# Editing a nanobody against an Orpheovirus hydrolase-like protein

The target is a hydrolase-like protein from Orpheovirus IHUMI-LCC2, and the sequence used here may be one domain of it. The binder, a nanobody (VHH), sits on a site made of strands and neighbouring loops.

Target sequence: MADRRLITDETDLHDINIVVVVKDVNKLEEDGFTIDRKIAGSIVCQPPKGYTRKHLVQDDNIIRYQTPTYINKN

Starting nanobody: QVQLVEYGGGSVQAGGYLRLSCVASGSTSGIFAMGWYRQAPGKERELVASISLLGLTDYADSVKGRFTISRDNAKNTVYLQMNSLKPEDTAVYYCAAEVLLGRVTTYWGQGTQVTVSS

Computed backbone of the complex, before any changes:
């Protein structure tokens, strides 16, 4: 039915919605993120090409993050 | 699929108080924020208050100092304490949950009426 791909630490999160809490919102835009919405201090955004969960863990601007478990392949 | 059920609406005199609650059930693991919106007849729906999993809050200017949002993560429940109520607060209050499941989706409750009379 639905084709799903598990998101791993090495999955390119480009064009996938993630939710973050950051120190500086302007830095997200400077780093190439597309900001979709702001909700109670949380930011729904899409990372730039080549950005993975490993990058999220090491990003000093990111206080907290949430990524989806799966993405649809189609 | 997230179901939201609102409780605590009703009628009250100006200056009074009400406490709304909203319980989320179903596939709740992706909820990253919950909140309250309201819509009076002939007006657009507006944010009243929202709260994230981290406890960060946002309030409409018209309710700051009078309304307090809080949550109980163990029960997937959000509360809105409404003090010093004014007739202008009369509206249908909707609970909302923001969910990340592949994409961000907003789920809505069916609404609860709050009526504040002079």
């Amino acid at each position: 039915m639905a084709d799903r791909r598990l998101i791993t630490d090495e999955t390119d999160l480009h064009d996938i919605n993630i939710v973050v809490v950051v120190k500086d919102v302007n830095k997200l835009e400077e780093d190439g993120f597309t900001i979709d919405r702001k909700i109670a201090g949380s930011i729904v955004c899409q990372p730039p090409k080549g950005y993975t969960r490993k990058h999220l863990v090491q990003d000093d601007n990111i206080i907290r993050y949430q990524t989806p478990t799966y993405i649809n392949k189609n | 699929q997230v179901q939201l059920v609102e409780y605590g609406g009703g009628s009250v005199q100006a200056g009074g108080y009400l406490r709304l609650s909203c319980v989320a059930s179903g596939s709740t693991s992706g909820i990253f924020a919950m909140g309250w919106y309201r819509q009076a007849p002939g007006k657009e729906r507006e944010l009243v208050a929202s709260i994230s999993l981290l406890g960060l809050t946002d309030y409409a200017d018209s309710v700051k100092g009078r309304f307090t949002i809080s949550r109980d993560n163990a029960k997937n429940t959000v509360y809105l304490q409404m003090n010093s109520l004014k007739p202008e607060d009369t509206a249908v209050y909707y609970c909302a949950a923001e969910v990340l499941l592949g994409r961000v989706t907003t789920y809505w409750g069916q609404g609860t009426q709050v009526t504040v009379s002079s």

Numbering is sequential along each chain and follows no antibody scheme. The target's strands offer hydrophobic V19, V21, I39 and V44 alongside charged R37 and R64. Its loops contribute D15 to N17, A40, G41, T67 and P68.

At the start, the binder's F32 in CDR1 rests on target V19, I39 and V44. CDR2 lies by target V21 and G41, while CDR3 reaches N17, R37 and P68. All structures and binding effects here are computed predictions, not experimental measurements. Every edit is made to the binder, and each design is compared with the working design, the best so far.

## Design 1

What do S52→D and L54→F do in CDR2?

Result: The pair ranks better and gives the new working design. S52 only grazes target A40 and S42, whereas D52 sits against both and hydrogen-bonds to S42 and to the backbone of G41 and S42. F54 covers target V21 and R64, as leucine does. A carboxylate is a good acceptor for backbone NH groups, which may explain the gain, but neither edit is tested alone.

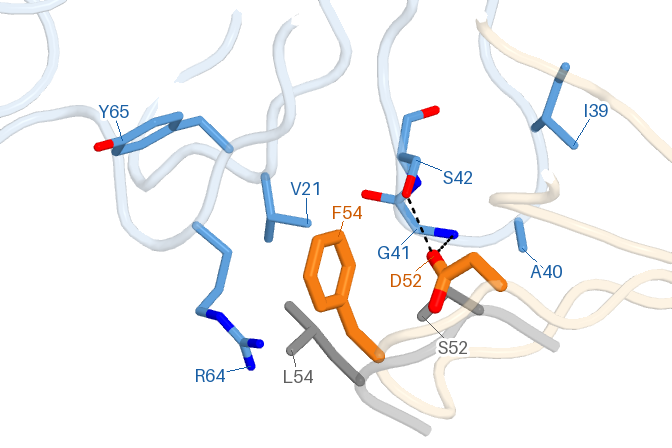
S52→D and L54→F, with old side chains in gray, new ones in orange, and target residues including V21, G41, S42 and R64 in blue. Throughout, dashed lines are the polar contacts of just the one model drawn; a bond that most other predictions lack is treated as absent in the text.

## Design 2

How does CDR2 respond to S50→D, I51→G and L53→I?

Result: Together they are expected to enhance affinity, and all are carried forward. D50 keeps serine's hydrogen bond to the target's A40 backbone and adds packing against I39 and A40. Binder positions 51 and 53 stay at the fringe, near target A40 and Q66 respectively. The visible change is at position 50, though the credit cannot be divided.

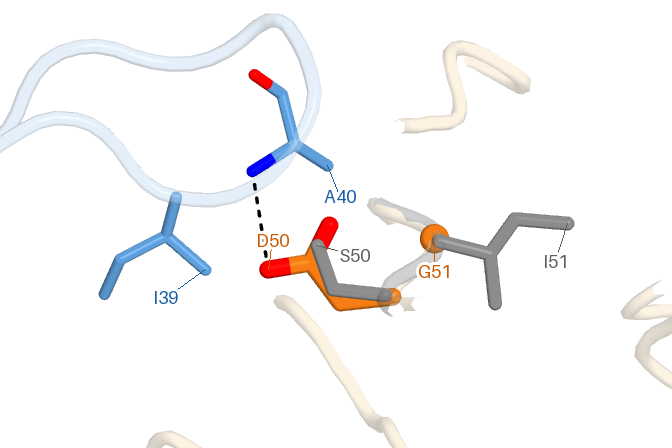
S50→D and I51→G beside target I39 and A40.

## Design 3

What follows from G102→F in CDR3?

Result: The edit is predicted to be tolerated, without benefit, so the working design stands. F102 retains glycine's backbone-to-backbone hydrogen bond with target N17 and lays its ring against I16, I71 and N72. Extra contact does not automatically improve a design.

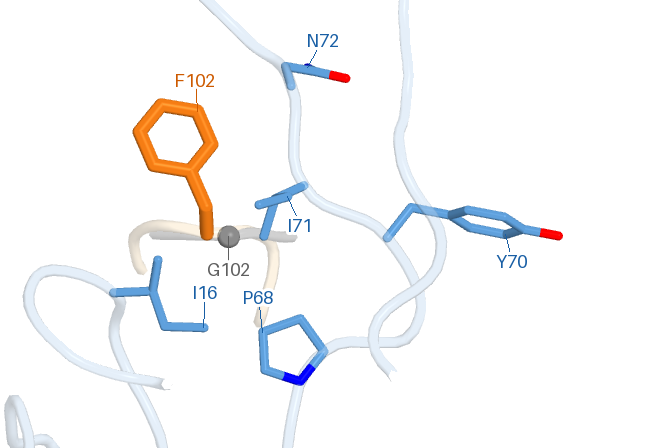
G102→F with target I16, I71 and N72.

## Design 4

How does L56→Y in CDR2 fare with E98→R and L100→E in CDR3?

Result: This design is predicted to bind worse and is set aside. E98's salt bridge to target R37 gives way to neighbouring positive charges. E100 still touches target N17 and V19 but loses leucine's contacts with Q66, T67 and P68. Y56 adds contact with target A40, while binder D50 loses its hold there. Repulsion and lost packing are both plausible causes.

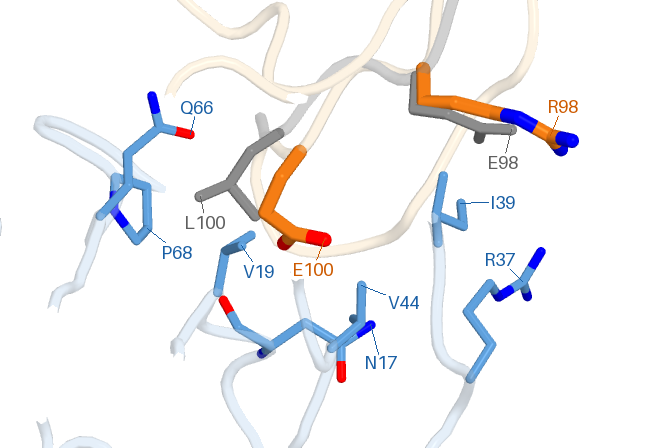
L100→E and E98→R among target N17, V19, R37 and I39.

## Design 5

What is the effect of D52→Y in CDR2?

Result: It ranks far worse, and D52 stays. Tyrosine leans on target I39 and gives up aspartate's hydrogen bonds to G41 and S42. Binder D50 also parts from target A40, and binder F32 from target I39. The large ring probably cannot fit where the short carboxylate meets the loop.

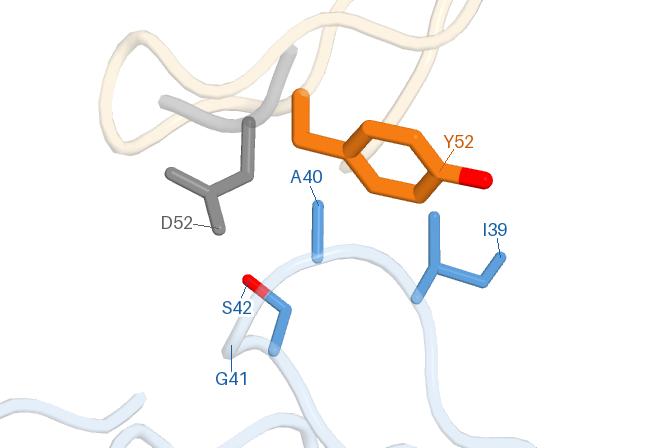
D52→Y next to target I39, A40, G41 and S42.

## Design 6

Does L101→S in CDR3 make a difference?

Result: Predicted binding is about the same, and the edit is not kept. Neither leucine nor serine makes lasting contact with the target here, which likely explains why a small polar side chain can replace a hydrophobic one.

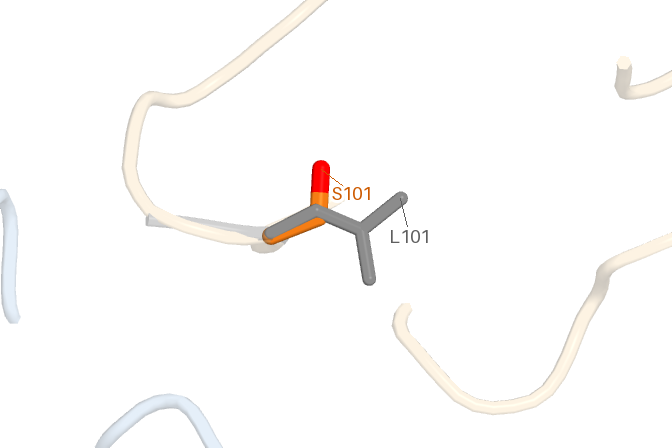
L101→S, with no target residue near enough to be drawn.

## Design 7

What happens with L56→N in CDR2 and V104→H in CDR3?

Result: The pair ranks about level with the working design, which is retained. N56 keeps contact with target G41 but loses V21. H104 preserves valine's backbone hydrogen bond to target N17 and its packing on N17 and V44. Elsewhere, hydrogen bonds form to target R37 and T69, while those from binder G102 and R103 to target N17 and D15 disappear. These changes may offset one another.

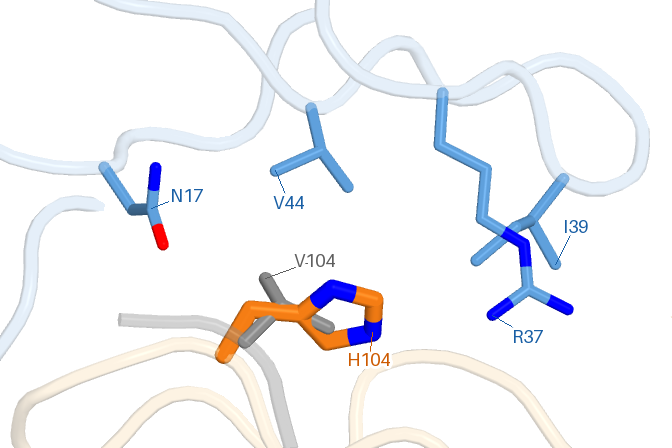
V104→H near target N17, R37, I39 and V44.

## Design 8

How do D52→E in CDR2 and L100→R in CDR3 affect the design?

Result: They are predicted to be severely damaging and are dropped. The nanobody cannot be placed reliably on the target, so its new contacts are unknown. Glutamate may be too long for D52's hydrogen bonds to target G41 and S42, and arginine brings charge to L100's seat by target V19 and P68. Either could be responsible.

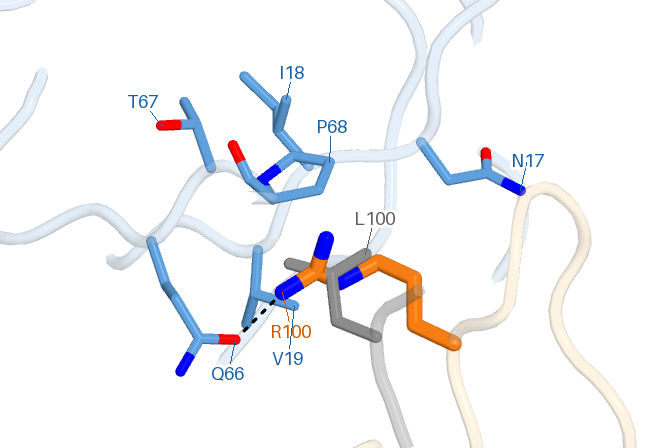
L100→R with target N17, V19, Q66 and P68.

## Design 9

What comes of I53→L in CDR2 plus T106→P in CDR3?

Result: The combination is expected to hurt, so neither edit is adopted. L53 lies more fully against target Q66 than isoleucine does, but P106 loses threonine's hydrogen bond to target R37. Proline lacks a hydroxyl and restricts the backbone, making it a reasonable suspect, though its effect is not isolated.

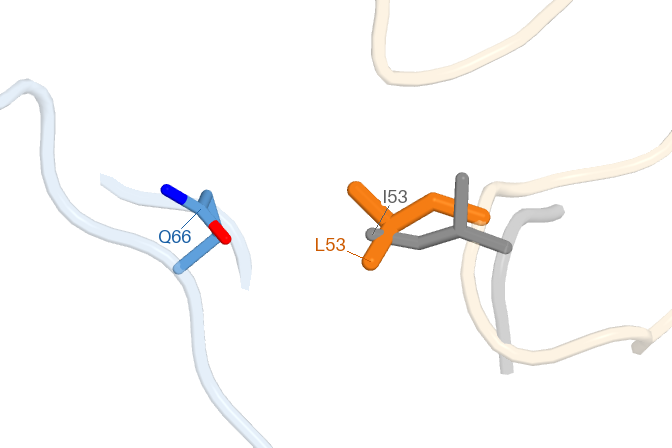
I53→L beside target Q66.

## Design 10

How does D58→V in CDR2 combine with L100→F and V104→D in CDR3?

Result: The design ranks far worse and is discarded. No dependable model of the complex emerges. In the working design, D58 only brushes target A40, while L100 and V104 cover hydrophobic target V19 and V44 respectively. A bulky ring or a buried charge could upset that fit, but this is inference.

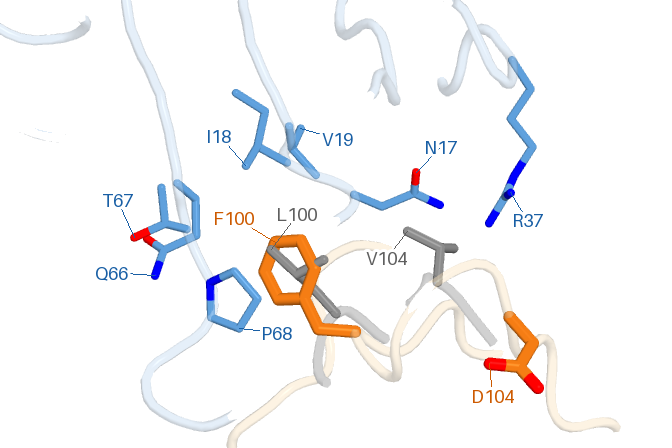
L100→F and V104→D with target N17, V19, R37 and P68.

## Design 11

What does G102→R do in CDR3?

Result: Arginine is predicted to be advantageous and joins the working design. R102 keeps the backbone pairing with target N17, adds a hydrogen bond to the D15 backbone and rests against I71. Binder R103 also gains a salt bridge to target D15. These gains apparently outweigh the nearby positive charge of target R5. Since phenylalanine also reaches I71 without benefit, the polar contacts are the likelier explanation.

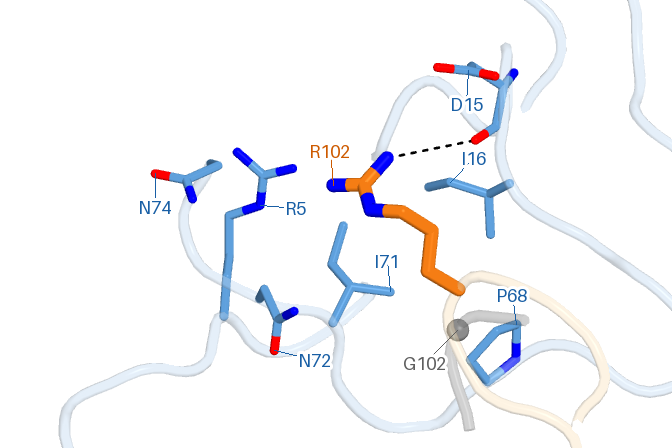
G102→R among target R5, D15 and I71.

## Design 12

How does V104→I, a conservative CDR3 edit, turn out?

Result: It is expected to reduce affinity, and valine remains. I104 keeps the contacts with target N17 and V44 but loses packing on R37, and binder D52 no longer packs against target S42. The fit may be sensitive to shape. Size alone is a poor explanation, because the larger histidine is tolerated in design 7.

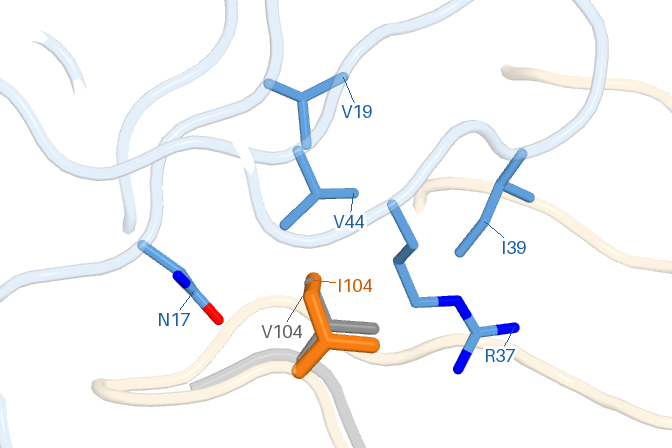
V104→I with target N17, R37 and V44.

## Design 13

What is the outcome of E98→Y in CDR3?

Result: The ranking hardly moves, so E98 is kept. Tyrosine maintains contact with target I39 but forfeits the salt bridge to R37. That bridge therefore seems dispensable, and its loss alone probably does not explain design 4.

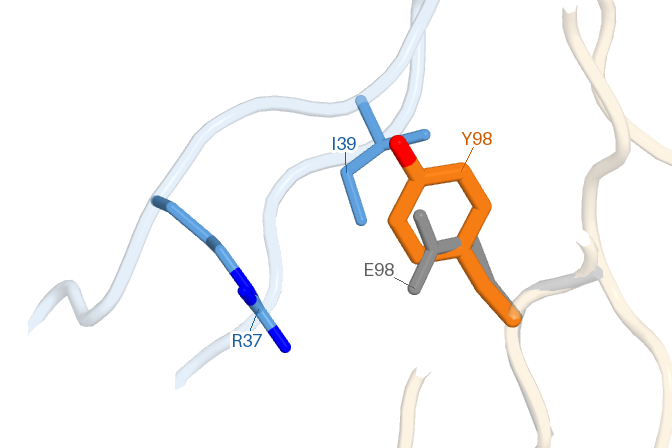
E98→Y beside target R37 and I39.

## Design 14

What do L56→F in CDR2 and L101→S in CDR3 change?

Result: The pair is predicted to be tolerated but no better, leaving the working design as it is. F56 covers target V21 and G41 just as leucine does, and position 101 only skims target N17 and P68 with either side chain. Binder F32 gains contact with target S42, to no evident advantage.

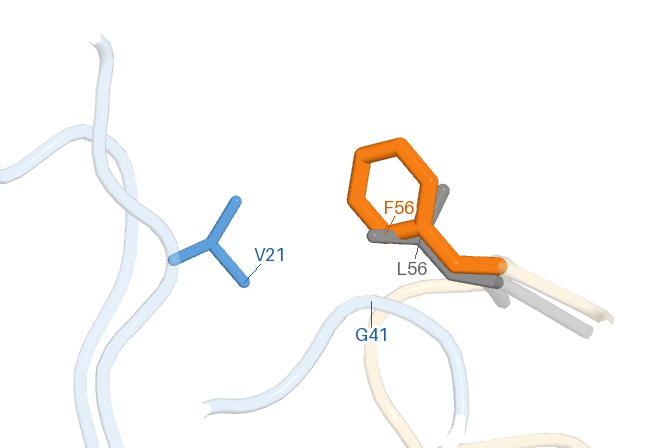
L56→F against target V21 and G41.

## Design 15

How do L56→Y and D58→I in CDR2 fare alongside V104→H in CDR3?

Result: This design is predicted to bind far worse and is not kept. Y56 holds the same target neighbours as leucine. I58 settles against target A40, while binder D50 loses its hydrogen bond and packing there. H104 trades packing on target N17 for I39, keeping its backbone bond. Disturbance of D50 is a plausible cause, but no single edit can be blamed.

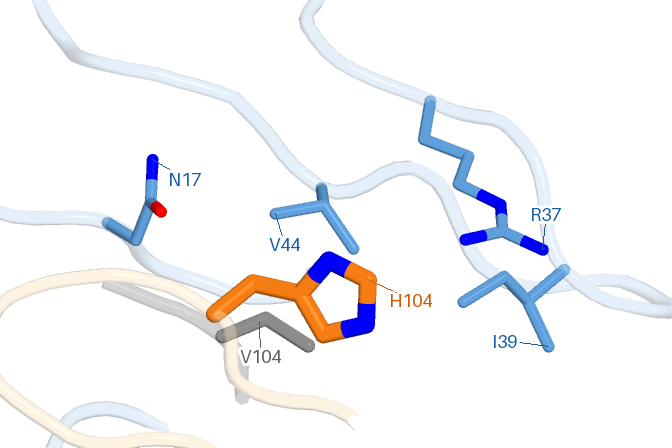
V104→H among target N17, R37, I39 and V44.

## Design 16

What happens with the smaller side chains of F54→V in CDR2 and L100→A in CDR3?

Result: They are expected to reduce affinity sharply, and both are dropped. V54 still meets target V21 and R64 but no longer reaches Y65. A100 gives up leucine's broad contact for a faint touch on target V19. Binder R102 also loses target N17 and I71, and binder L56 loses target V21. The shorter side chains probably leave the interface underfilled.

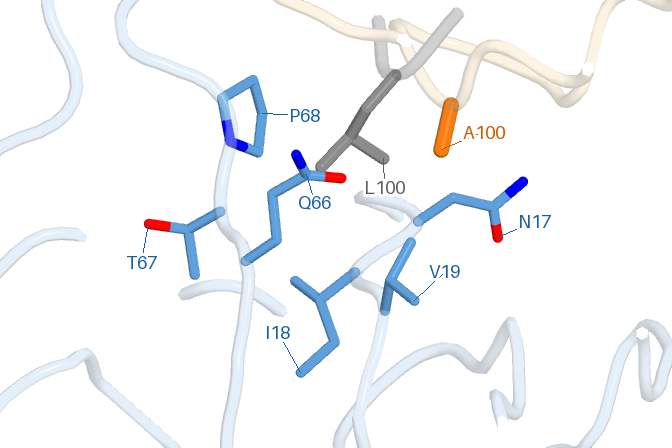
L100→A with target N17, V19, Q66, T67 and P68.

## Design 17

Does G51→I, restoring the starting CDR2 residue, matter?

Result: It ranks about the same, and G51 stays. Either residue makes only glancing contact with target A40, suggesting that glycine contributes little to the gain in design 2. Binder E98 loses its salt bridge to target R37, again without an apparent cost.

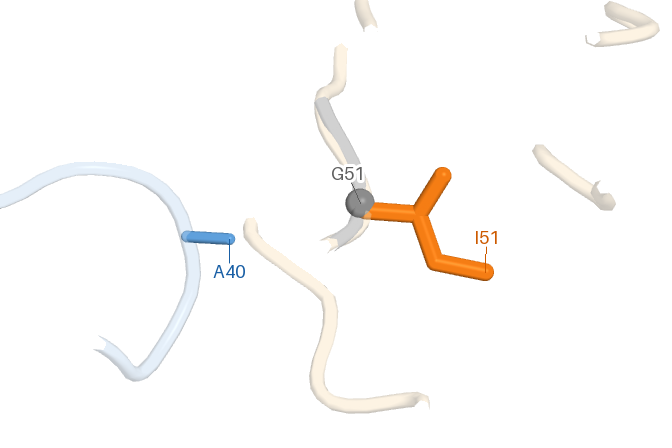
G51→I near target A40.

## Design 18

What results from D50→V and G51→I in CDR2 with L100→T in CDR3?

Result: The set is expected to hurt badly and is left behind. V50 touches target I39 and A40 but lacks aspartate's hydrogen bond. T100 hydrogen-bonds to target N17 and touches V44, abandoning V19 and Q66 to P68. Binder R102 and R103 lose hydrogen bonds to target N17 and D15. Since G51→I alone is neutral, positions 50 and 100 are the likelier causes.

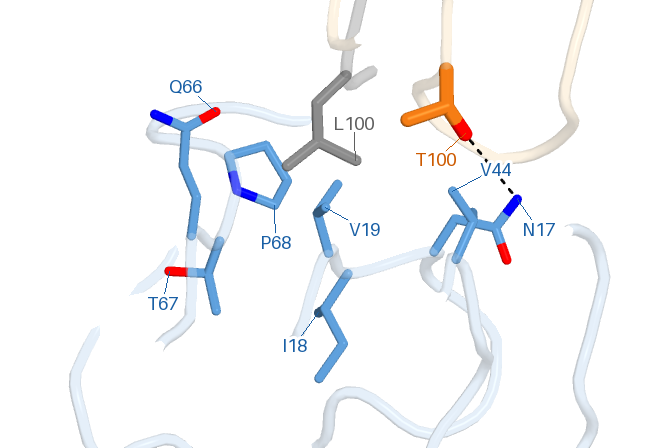
L100→T with target N17, V19, V44 and P68.

## Design 19

How does D52→Y in CDR2 behave now that the binder carries R102?

Result: It again ranks far worse, and the working design is unchanged. Y52 lies against target I39 and A40 without aspartate's hydrogen bonds to G41 and S42, and binder D50 once more loses target A40. The repetition supports the inference that this loop suits a compact hydrogen-bonding partner.

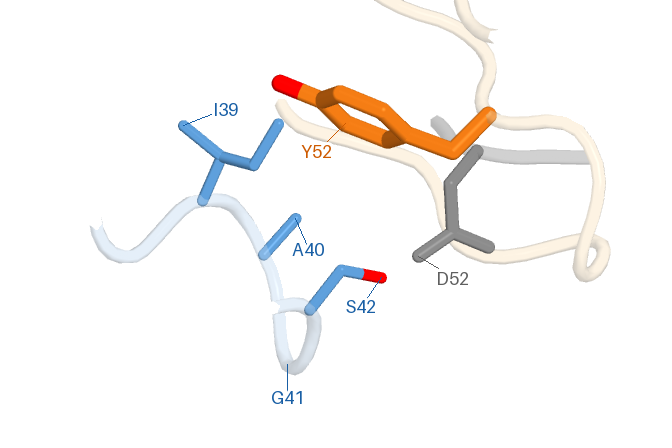
D52→Y beside target I39, A40, G41 and S42.

## The final design

The overall best is design 11, which ranks far better than the start and has a confidently predicted interface. It carries S50→D, I51→G, S52→D, L53→I, L54→F and G102→R.

Final sequence: QVQLVEYGGGSVQAGGYLRLSCVASGSTSGIFAMGWYRQAPGKERELVADGDIFGLTDYADSVKGRFTISRDNAKNTVYLQMNSLKPEDTAVYYCAAEVLLRRVTTYWGQGTQVTVSS

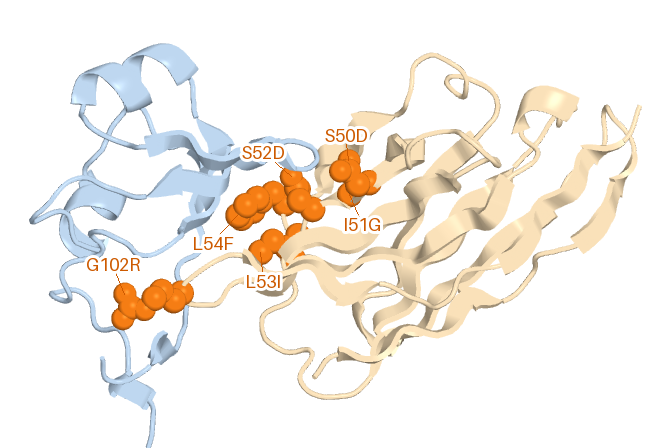
The whole final complex, with the target in pale blue, the binder in pale orange, and side chains that differ from the start as orange spheres.

## What this target wants from a binder

The predictions favor short hydrogen-bond acceptors in CDR2, facing target A40 to S42. Binder D52 has the clearest support, and D50 loses its backbone partner in several designs that rank worse.

Across the target's strands, they favor hydrophobic cover from binder F54, L100 and V104, alongside F32, which is never edited. Every design replacing L100 ranks worse, though always with other edits present. Near target D15, they favor arginine at binder position 102, with R103 forming a salt bridge beside it.

Binder positions 51, 56 and 101 appear more forgiving, and position 98 accepts tyrosine. The predictions argue against tyrosine at 52 and isoleucine at 104. Combined edits also caution, less decisively, against shrinking or charging position 100, placing a positive charge at 98 beside target R37, or putting proline at 106.